# Shaping an antibody Fv against a PilT domain

A histidine sits in a loop just past an alanine-rich helix, offering a ring that can both pack and hydrogen-bond. It belongs to our target, a PilT domain-containing protein from Chromatiaceae. None of these binders has been made or tested, so every structure and binding effect is a prediction.

The target: MNPPLKTLFDISVLVDALTNAEHPAPESSAALTLAATGHITGYVCAATIESLHDLLARTHGYPGASAKLSALRAMLEIAPVDAEVIDSAMGLGWRYFDDALIHECARVNGLDRVISLNAPDFDAATLPVLAPGELLRQVQAAAA

The starting Fv: VH: QVQLQESGPGLVKPSETLSLTCTVSGYSINFSDIWNWIRQPFGKGLEWMGYIFGGGFTQFNPSLKNRVTISRDTSKNQFSLKLSSVTAADTAVYYCARNQVKKPEYYWGQGTTVTVSS VL: DIQMTQSPSSLSASVGDRVTITCRASQDIYNLLNWYQQKPGKAPKLLIYYASSLASGVPSRFSGSGSGTDYTFTISSLQPEDIATYFCQQYYAFRATFGGGTKLEIK

Structure prediction before any mutation:
Amino acid sequence: MNPPLKTLFDISVLVDALTNAEHPAPESSAALTLAATGHITGYVCAATIESLHDLLARTHGYPGASAKLSALRAMLEIAPVDAEVIDSAMGLGWRYFDDALIHECARVNGLDRVISLNAPDFDAATLPVLAPGELLRQVQAAAA
Amino acid sequence: QVQLQESGPGLVKPSETLSLTCTVSGYSINFSDIWNWIRQPFGKGLEWMGYIFGGGFTQFNPSLKNRVTISRDTSKNQFSLKLSSVTAADTAVYYCARNQVKKPEYYWGQGTTVTVSS
Amino acid sequence: DIQMTQSPSSLSASVGDRVTITCRASQDIYNLLNWYQQKPGKAPKLLIYYASSLASGVPSRFSGSGSGTDYTFTISSLQPEDIATYFCQQYYAFRATFGGGTKLEIK
């Protein structure tokens, strides 16, 4: 059997998974469950953590944001951002720097793919960029 | 090896708050694990009540309508359940259970029977 | 949230029989489903995880299959020690829901 693939979660998936009150829960939550149960090795870019905390604190207060980030940190590894990641992302010249940063964070750190609700916005990507449902189906198919 | 033991009163009066504690031994309550309460009325199916992550994040079964509170005390290596406004329908065996990150299995306690009666 | 409909609610079979139990989810759960065995007075024991993966130490006569909303648990050759209640459990988004259970008896 192949080892679990290394998947970088962008902020769009994480916000959807952590703040959506819908019943049943969105596919973003199921994708995060794959990381939590070891079917993938899940990552979050180090730069994403600060932005996520700020957004969560605005909507859930500091205790709520802290609790959600603690849960996330239990499920995901950190992909570091150093000068190489930054320089490589700037070198892409993409319209949206945040997408370039996420993509290059994954690539430079040797990750296999990115998961995003905005996968079409990564149209110059060199790594696979998947929607949550796409990831769920791929993991399901690989287990067969 | 992790061991979980439920404790609390076996009899609770209607309208009062049921309180149970799960004591964890052989393993420290840590950041990365998920700590659950699950109940089973006699002769019926299991009902997940909610969980707490080691960092304090909680989720609760919506069908319990804000009657459920789950908390932890890491200094005592315990986590606890409170269920408010109980009725006879809350009579059940109550289990605490752990999900281990990257493993598929709940680690279950022995279960404790709680009867709601006047 | 996600409802799990399990059938049958009870089943009687002979030693050596093939036993099949089904669970249907109210939505696609992407194989995020477990099967448990529970004997009277005991906590449940995990048999199958992720719809089809056998848990450690579980005999190979137990198996699981399915996808989407429809999942099946099978005992290929029923043994006397398999008398128990069996149930499924989804874990799609960290909020577990259990099937109603199937009480299995030996004829």

That histidine is H39. Target residues carry no prefix, while H: and L: mark the binder's heavy and light chains, each numbered sequentially. Every step is compared with the parent sequence, the best design so far.

## CDR-H3 and the aromatics around it

Give me a call on H:K102->R: keep, cut, or indifferent? Cut; predicted binding worsens sharply. The lysine makes a backbone-to-backbone hydrogen bond with A36 and rests against G38. With arginine, the complex cannot be modelled reliably. The charge is unchanged, so the broader guanidinium tip may be a poorer fit.

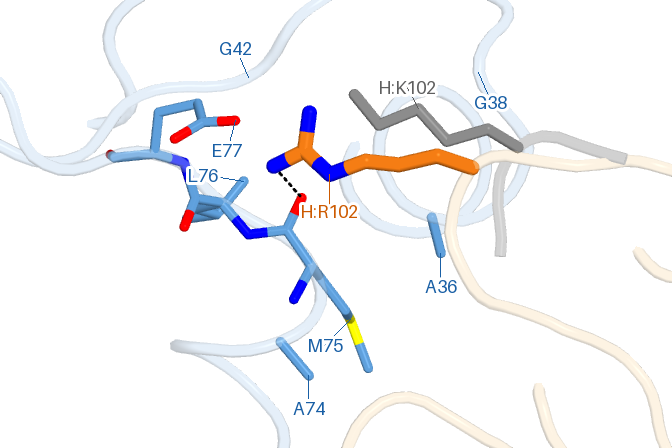
H:K102->R near target A36, G38 and E77, with the old side chain gray, the new one orange and the target blue. In every panel, a dashed line is a polar contact in that particular model; some don't hold up in repeat predictions, and the text doesn't count them.

Tighter or looser binding after H:V101->A? Tighter, the prediction says, and this becomes the parent sequence. Valine skims A36 and A74, and alanine skims only A36. Meanwhile H:K102 gains a hydrogen bond to the M75 backbone and H:P104 meets T37, although L:Y91 and L:A93 lose some packing. Removing the branched side chain may let the loop settle better.

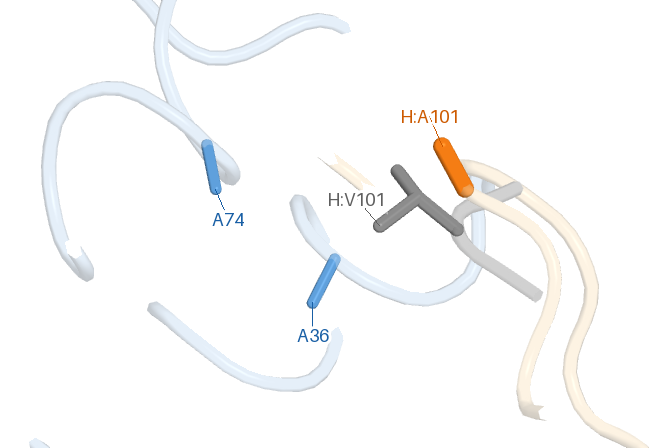
H:V101->A beside target A36 and A74.

Pick the word for predicted binding with H:F31->L/L:Y30->L/L:Y91->K: stronger or weaker? Much weaker. In the parent, H:F31 lies against S70, R73 and A74; L:Y30 hydrogen-bonds to E27 and covers L136; L:Y91 touches T37 and hydrogen-bonds to H39. With all these rings replaced, no trustworthy pose emerges, and we cannot apportion the blame.

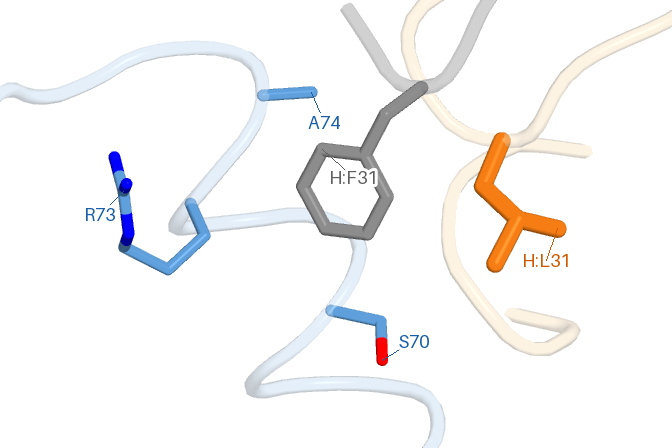
H:F31->L beside target S70, R73 and A74.

Does H:F53->W leave affinity intact? It does more: computed affinity increases, and we carry tryptophan forward. Phenylalanine covers A71 and A74, while the larger indole also reaches M75, a contact that L:F94 gives up. Alanines leave a helix face open and nonpolar, which plausibly suits a broad ring.

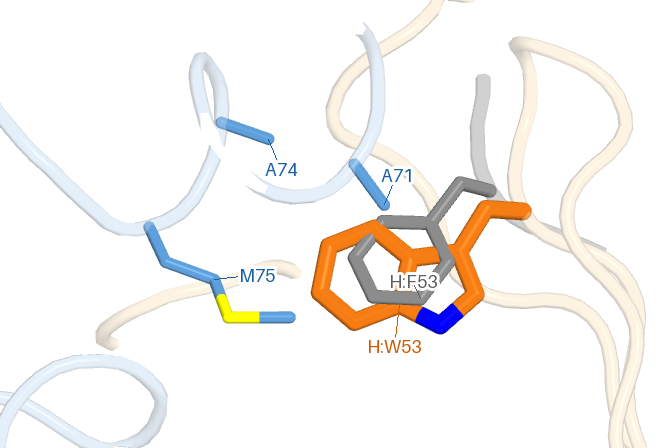
H:F53->W beside target A71, A74 and M75.

Is binding enhanced by H:F31->P/H:K102->R/L:F94->L? No, it is predicted to be greatly diminished. Proline only grazes the helix where H:F31 packed against R73 and A74. Arginine keeps the A36 backbone bond and the salt bridge that lysine now makes with E77, but leaves G38. Leucine loses the L:F94 backbone bond to T33 and its packing on T33, A36 and T37. Any of these losses could contribute.

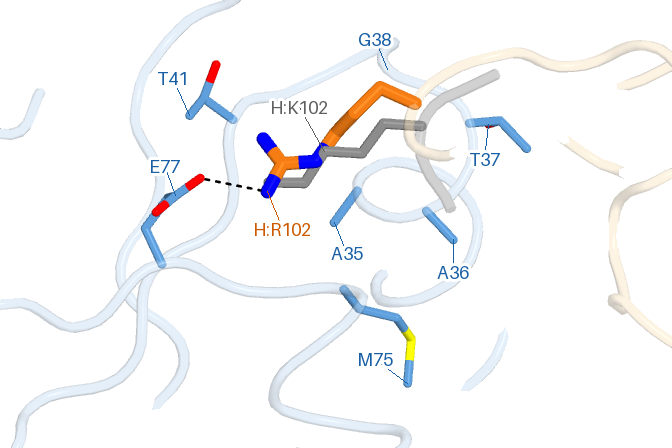
H:K102->R beside target A36, G38 and E77.

## CDR-H2 and CDR-L3 on the helices

Keep or cut H:F53's successor trade, H:W53->L/L:N31->L/L:A93->N? Cut; modelled binding is far worse. Leucine at H:53 holds A71 but loses A74 and M75. Leucine at L:31 still touches Q140, yet lacks the amide that hydrogen-bonded to it. L:N93 adds a backbone bond to T33 where alanine made only glancing contact, but L:Y92 loses its own bond to T33. Lost coverage and polar pairing probably outweigh the gain.

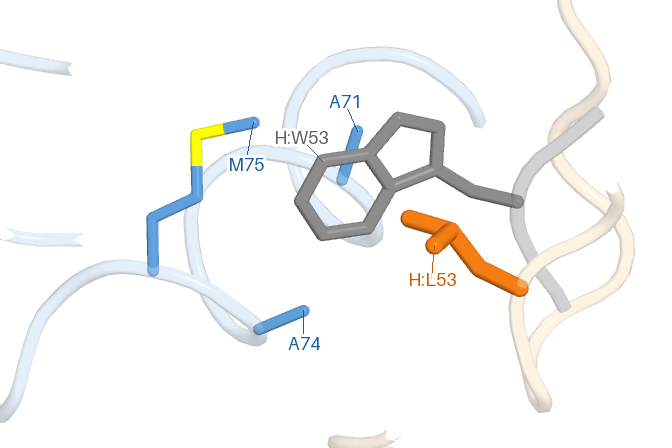
H:W53->L beside target A71, A74 and M75.

Tighter or looser after L:A93->S? Much looser, by prediction. Alanine brushes A25, S29 and T33, and serine only A25. Elsewhere L:Y30, L:Y49 and L:Y91 lose packing while L:L32 and L:F94 gain some. An unpartnered hydroxyl may be costly here, but the contacts hardly explain so large a drop.

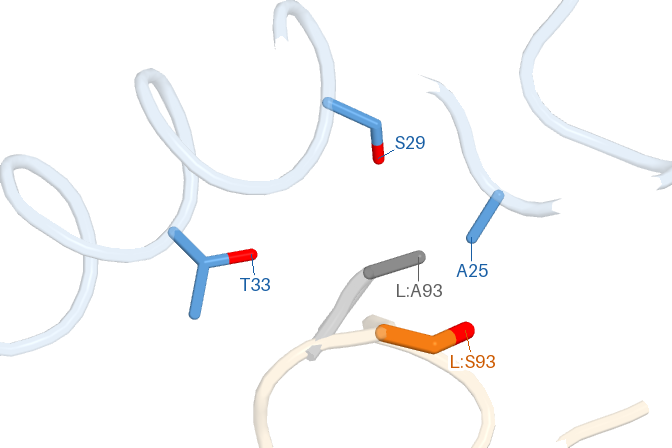
L:A93->S beside target A25, S29 and T33.

Stronger or weaker binding with H:G56->L? Far weaker, as computed. Leucine packs against A67, which glycine only grazed, but L:F94 loses its hold on T37 and its backbone bond to T33 while picking up M75. Perhaps the loop needs glycine's backbone freedom, or the bulk shifts the Fv. An added contact need not be a net gain.

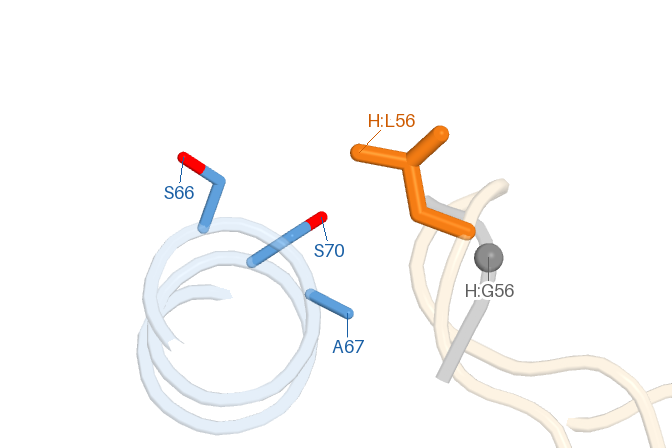
H:G56->L beside target S66, A67 and S70.

## The heavy-chain loops and the histidine

Does affinity survive H:F31->P on its own? No, predicted affinity drops. The ring's packing against R73 and A74 gives way to a light touch on S70 and A74. New light-chain contacts, including a hydrogen bond from L:R95 to H23, apparently fail to compensate.

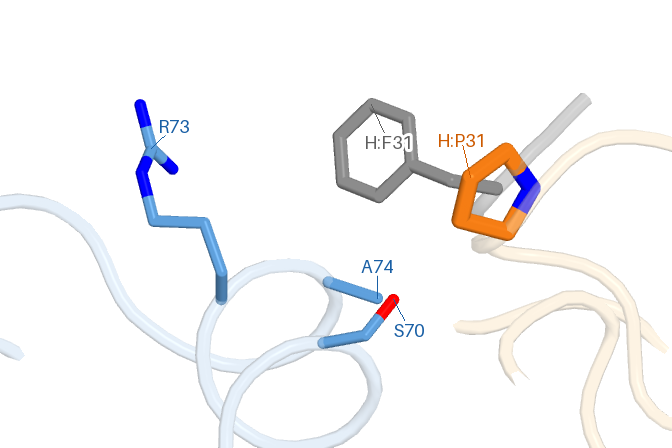
H:F31->P beside target S70, R73 and A74.

Does H:K102->I enhance binding? No, the prediction falls steeply. Lysine bonds to the A36 backbone, lies along G38 and pairs with E77; the isoleucine variant finds no dependable pose. Isoleucine cannot form that salt bridge, but arginine also fared badly, so lysine's slender, flexible shape probably matters as well as its charge.

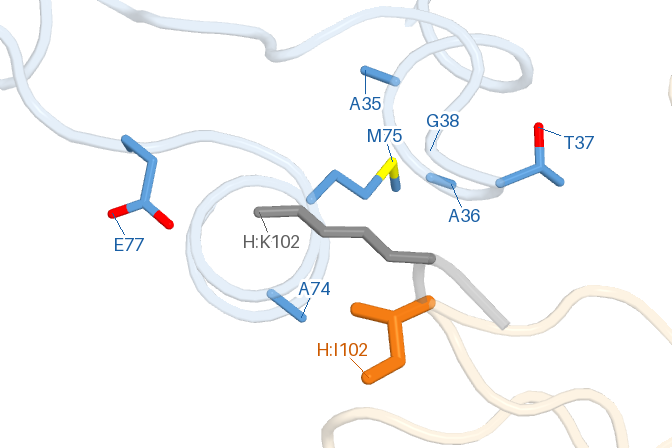
H:K102->I near target A36, G38 and E77.

Your call on L:Y91->F: keep, cut, or indifferent? Cut; expected binding worsens greatly. Tyrosine packs against T33 and T37 and hydrogen-bonds to H39, whereas phenylalanine retains only T33. L:Y49 also slips off H39. Since only a hydroxyl is removed, its bond to the histidine likely helps position this part of the interface.

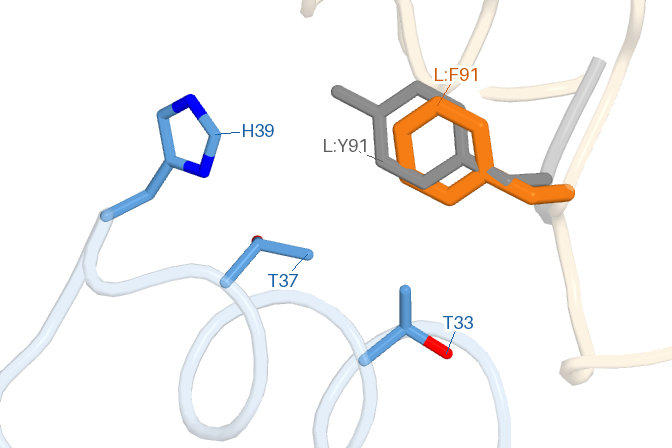
L:Y91->F beside target T33, T37 and H39.

Tighter or looser after H:F31->P/H:Q100->E/H:Y106->E? Tighter, in the prediction, and this is our new parent sequence. Proline again gives up the packing on R73 and A74, and neither H:100 nor H:106 touches the target steadily, before or after. L:A93 gains S29, and L:F94 gains L32 and M75 while losing T37 and its T33 backbone bond. Proline alone hurt this same parent, so one or both glutamates appear to make the difference, perhaps through loop shape or overall charge. The contacts do not settle how.

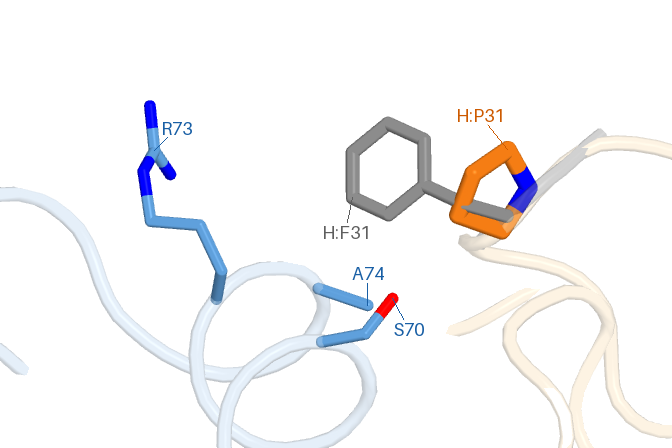
H:F31->P beside target S70, R73 and A74.

## The light-chain surface and its heavy-chain neighbors

Which word fits H:P31->D/H:G56->A/L:Y30->E, stronger or weaker? Predicted binding is much weaker. The proline and glycine only skim the target, while L:Y30 bonds to E27 and covers L136. The variant has no credible pose. A glutamate facing E27 could be repelled, but the other mutations may contribute too.

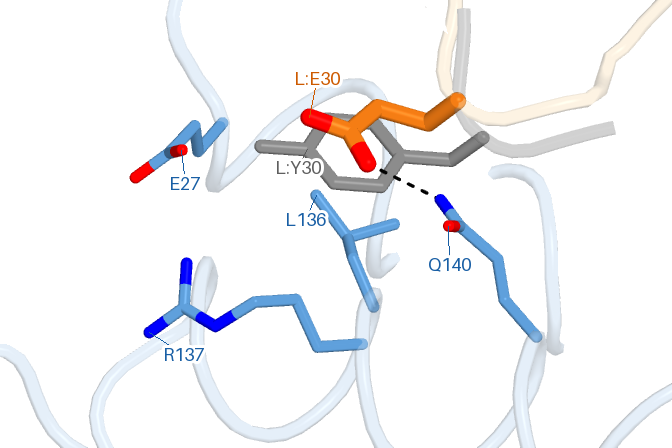
L:Y30->E near target E27, L136, R137 and Q140.

Does H:K102->N/L:A93->Q/L:F94->T preserve affinity? No, computed affinity plunges. Asparagine keeps the A36 backbone bond and adds one to the backbone of A74, but loses the E77 salt bridge and the packing on G38 and M75. L:Q93 leaves S29, L:T94 abandons L32, T33, A36 and M75, and L:Y91 loses its bond to H39. Polar replacements seem ill suited to this largely nonpolar patch, though none is isolated here.

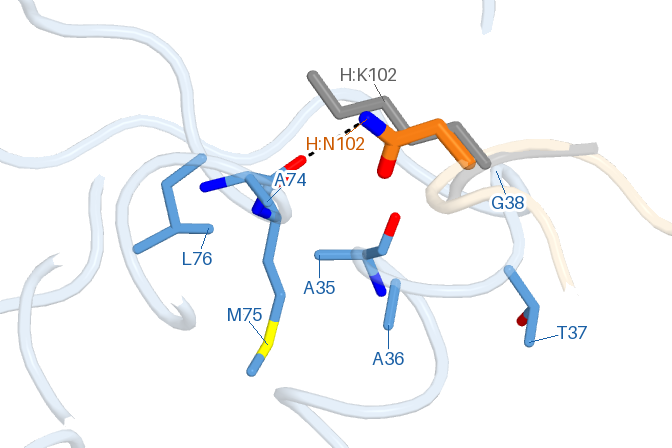
H:K102->N beside target A36, A74 and M75.

Is binding enhanced by L:Y50->L? No, it is heavily diminished in the model. Tyrosine spans H39 and A143 and hydrogen-bonds to the Q140 backbone. Leucine keeps only H39, presumably because it lacks both the reach and the hydroxyl to bridge loop and helix.

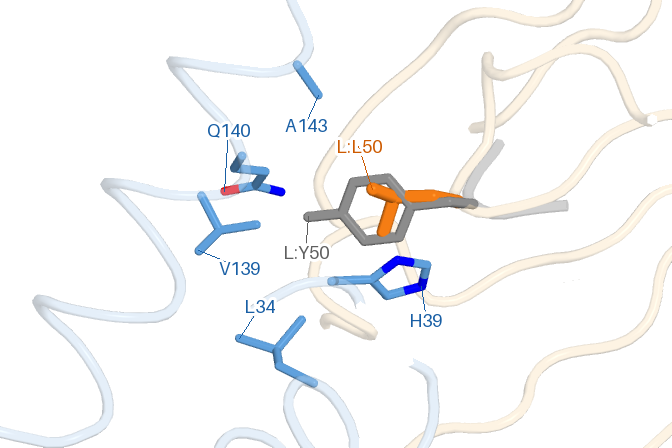
L:Y50->L beside target H39, Q140 and A143.

Keep, cut, or indifferent on H:K102->G/L:Y50->V/L:Y92->Q? Cut; predicted binding is far worse. These mutations remove the lysine that pairs with E77, the ring spanning H39 and A143, and the ring resting on A25 and A30. No reliable complex remains, so we cannot separate their effects.

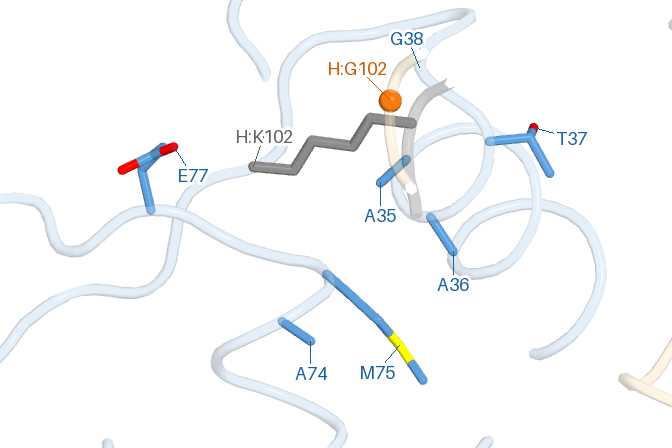
H:K102->G near target A36, G38 and E77.

## What this target wants

The best design carries H:F31->P/H:F53->W/H:Q100->E/H:V101->A/H:Y106->E and is predicted to bind far better than the start, with a confidently modelled interface.

Its sequence: VH: QVQLQESGPGLVKPSETLSLTCTVSGYSINPSDIWNWIRQPFGKGLEWMGYIWGGGFTQFNPSLKNRVTISRDTSKNQFSLKLSSVTAADTAVYYCARNEAKKPEEYWGQGTTVTVSS VL: DIQMTQSPSSLSASVGDRVTITCRASQDIYNLLNWYQQKPGKAPKLLIYYASSLASGVPSRFSGSGSGTDYTFTISSLQPEDIATYFCQQYYAFRATFGGGTKLEIK

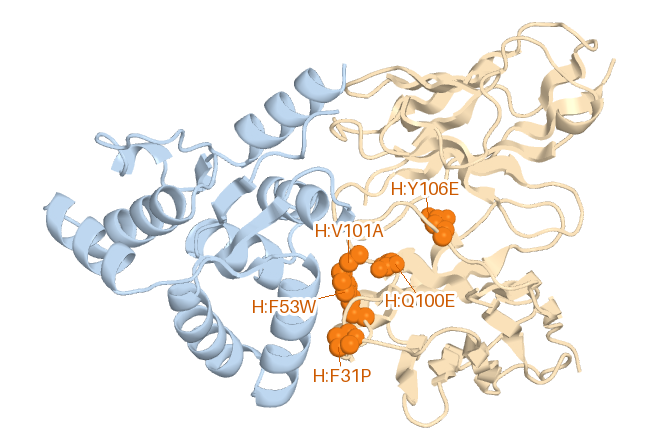
The whole final complex, with the target pale blue, the binder pale orange and side chains that differ from the start as orange spheres.

The predictions favor tyrosines around H39: L:Y91 to hydrogen-bond with it and L:Y50 to bridge toward Q140. They favor lysine at H:102, between A36 and E77, a small alanine beside it at H:101, and tryptophan at H:53 across A71, A74 and M75. The glutamates at H:100 and H:106 are supported only as a pair, alongside H:P31.

L:Y30, L:N31, L:Y92 and L:F94 also carry the modelled interface, though they were changed only in combinations. H:F57 packs against A67, K68 and A71 and was never varied.

The same predictions argue against bulk at H:56, polar side chains at L:93, substitutes for H:K102, and stripping hydroxyls from the tyrosines around the histidine.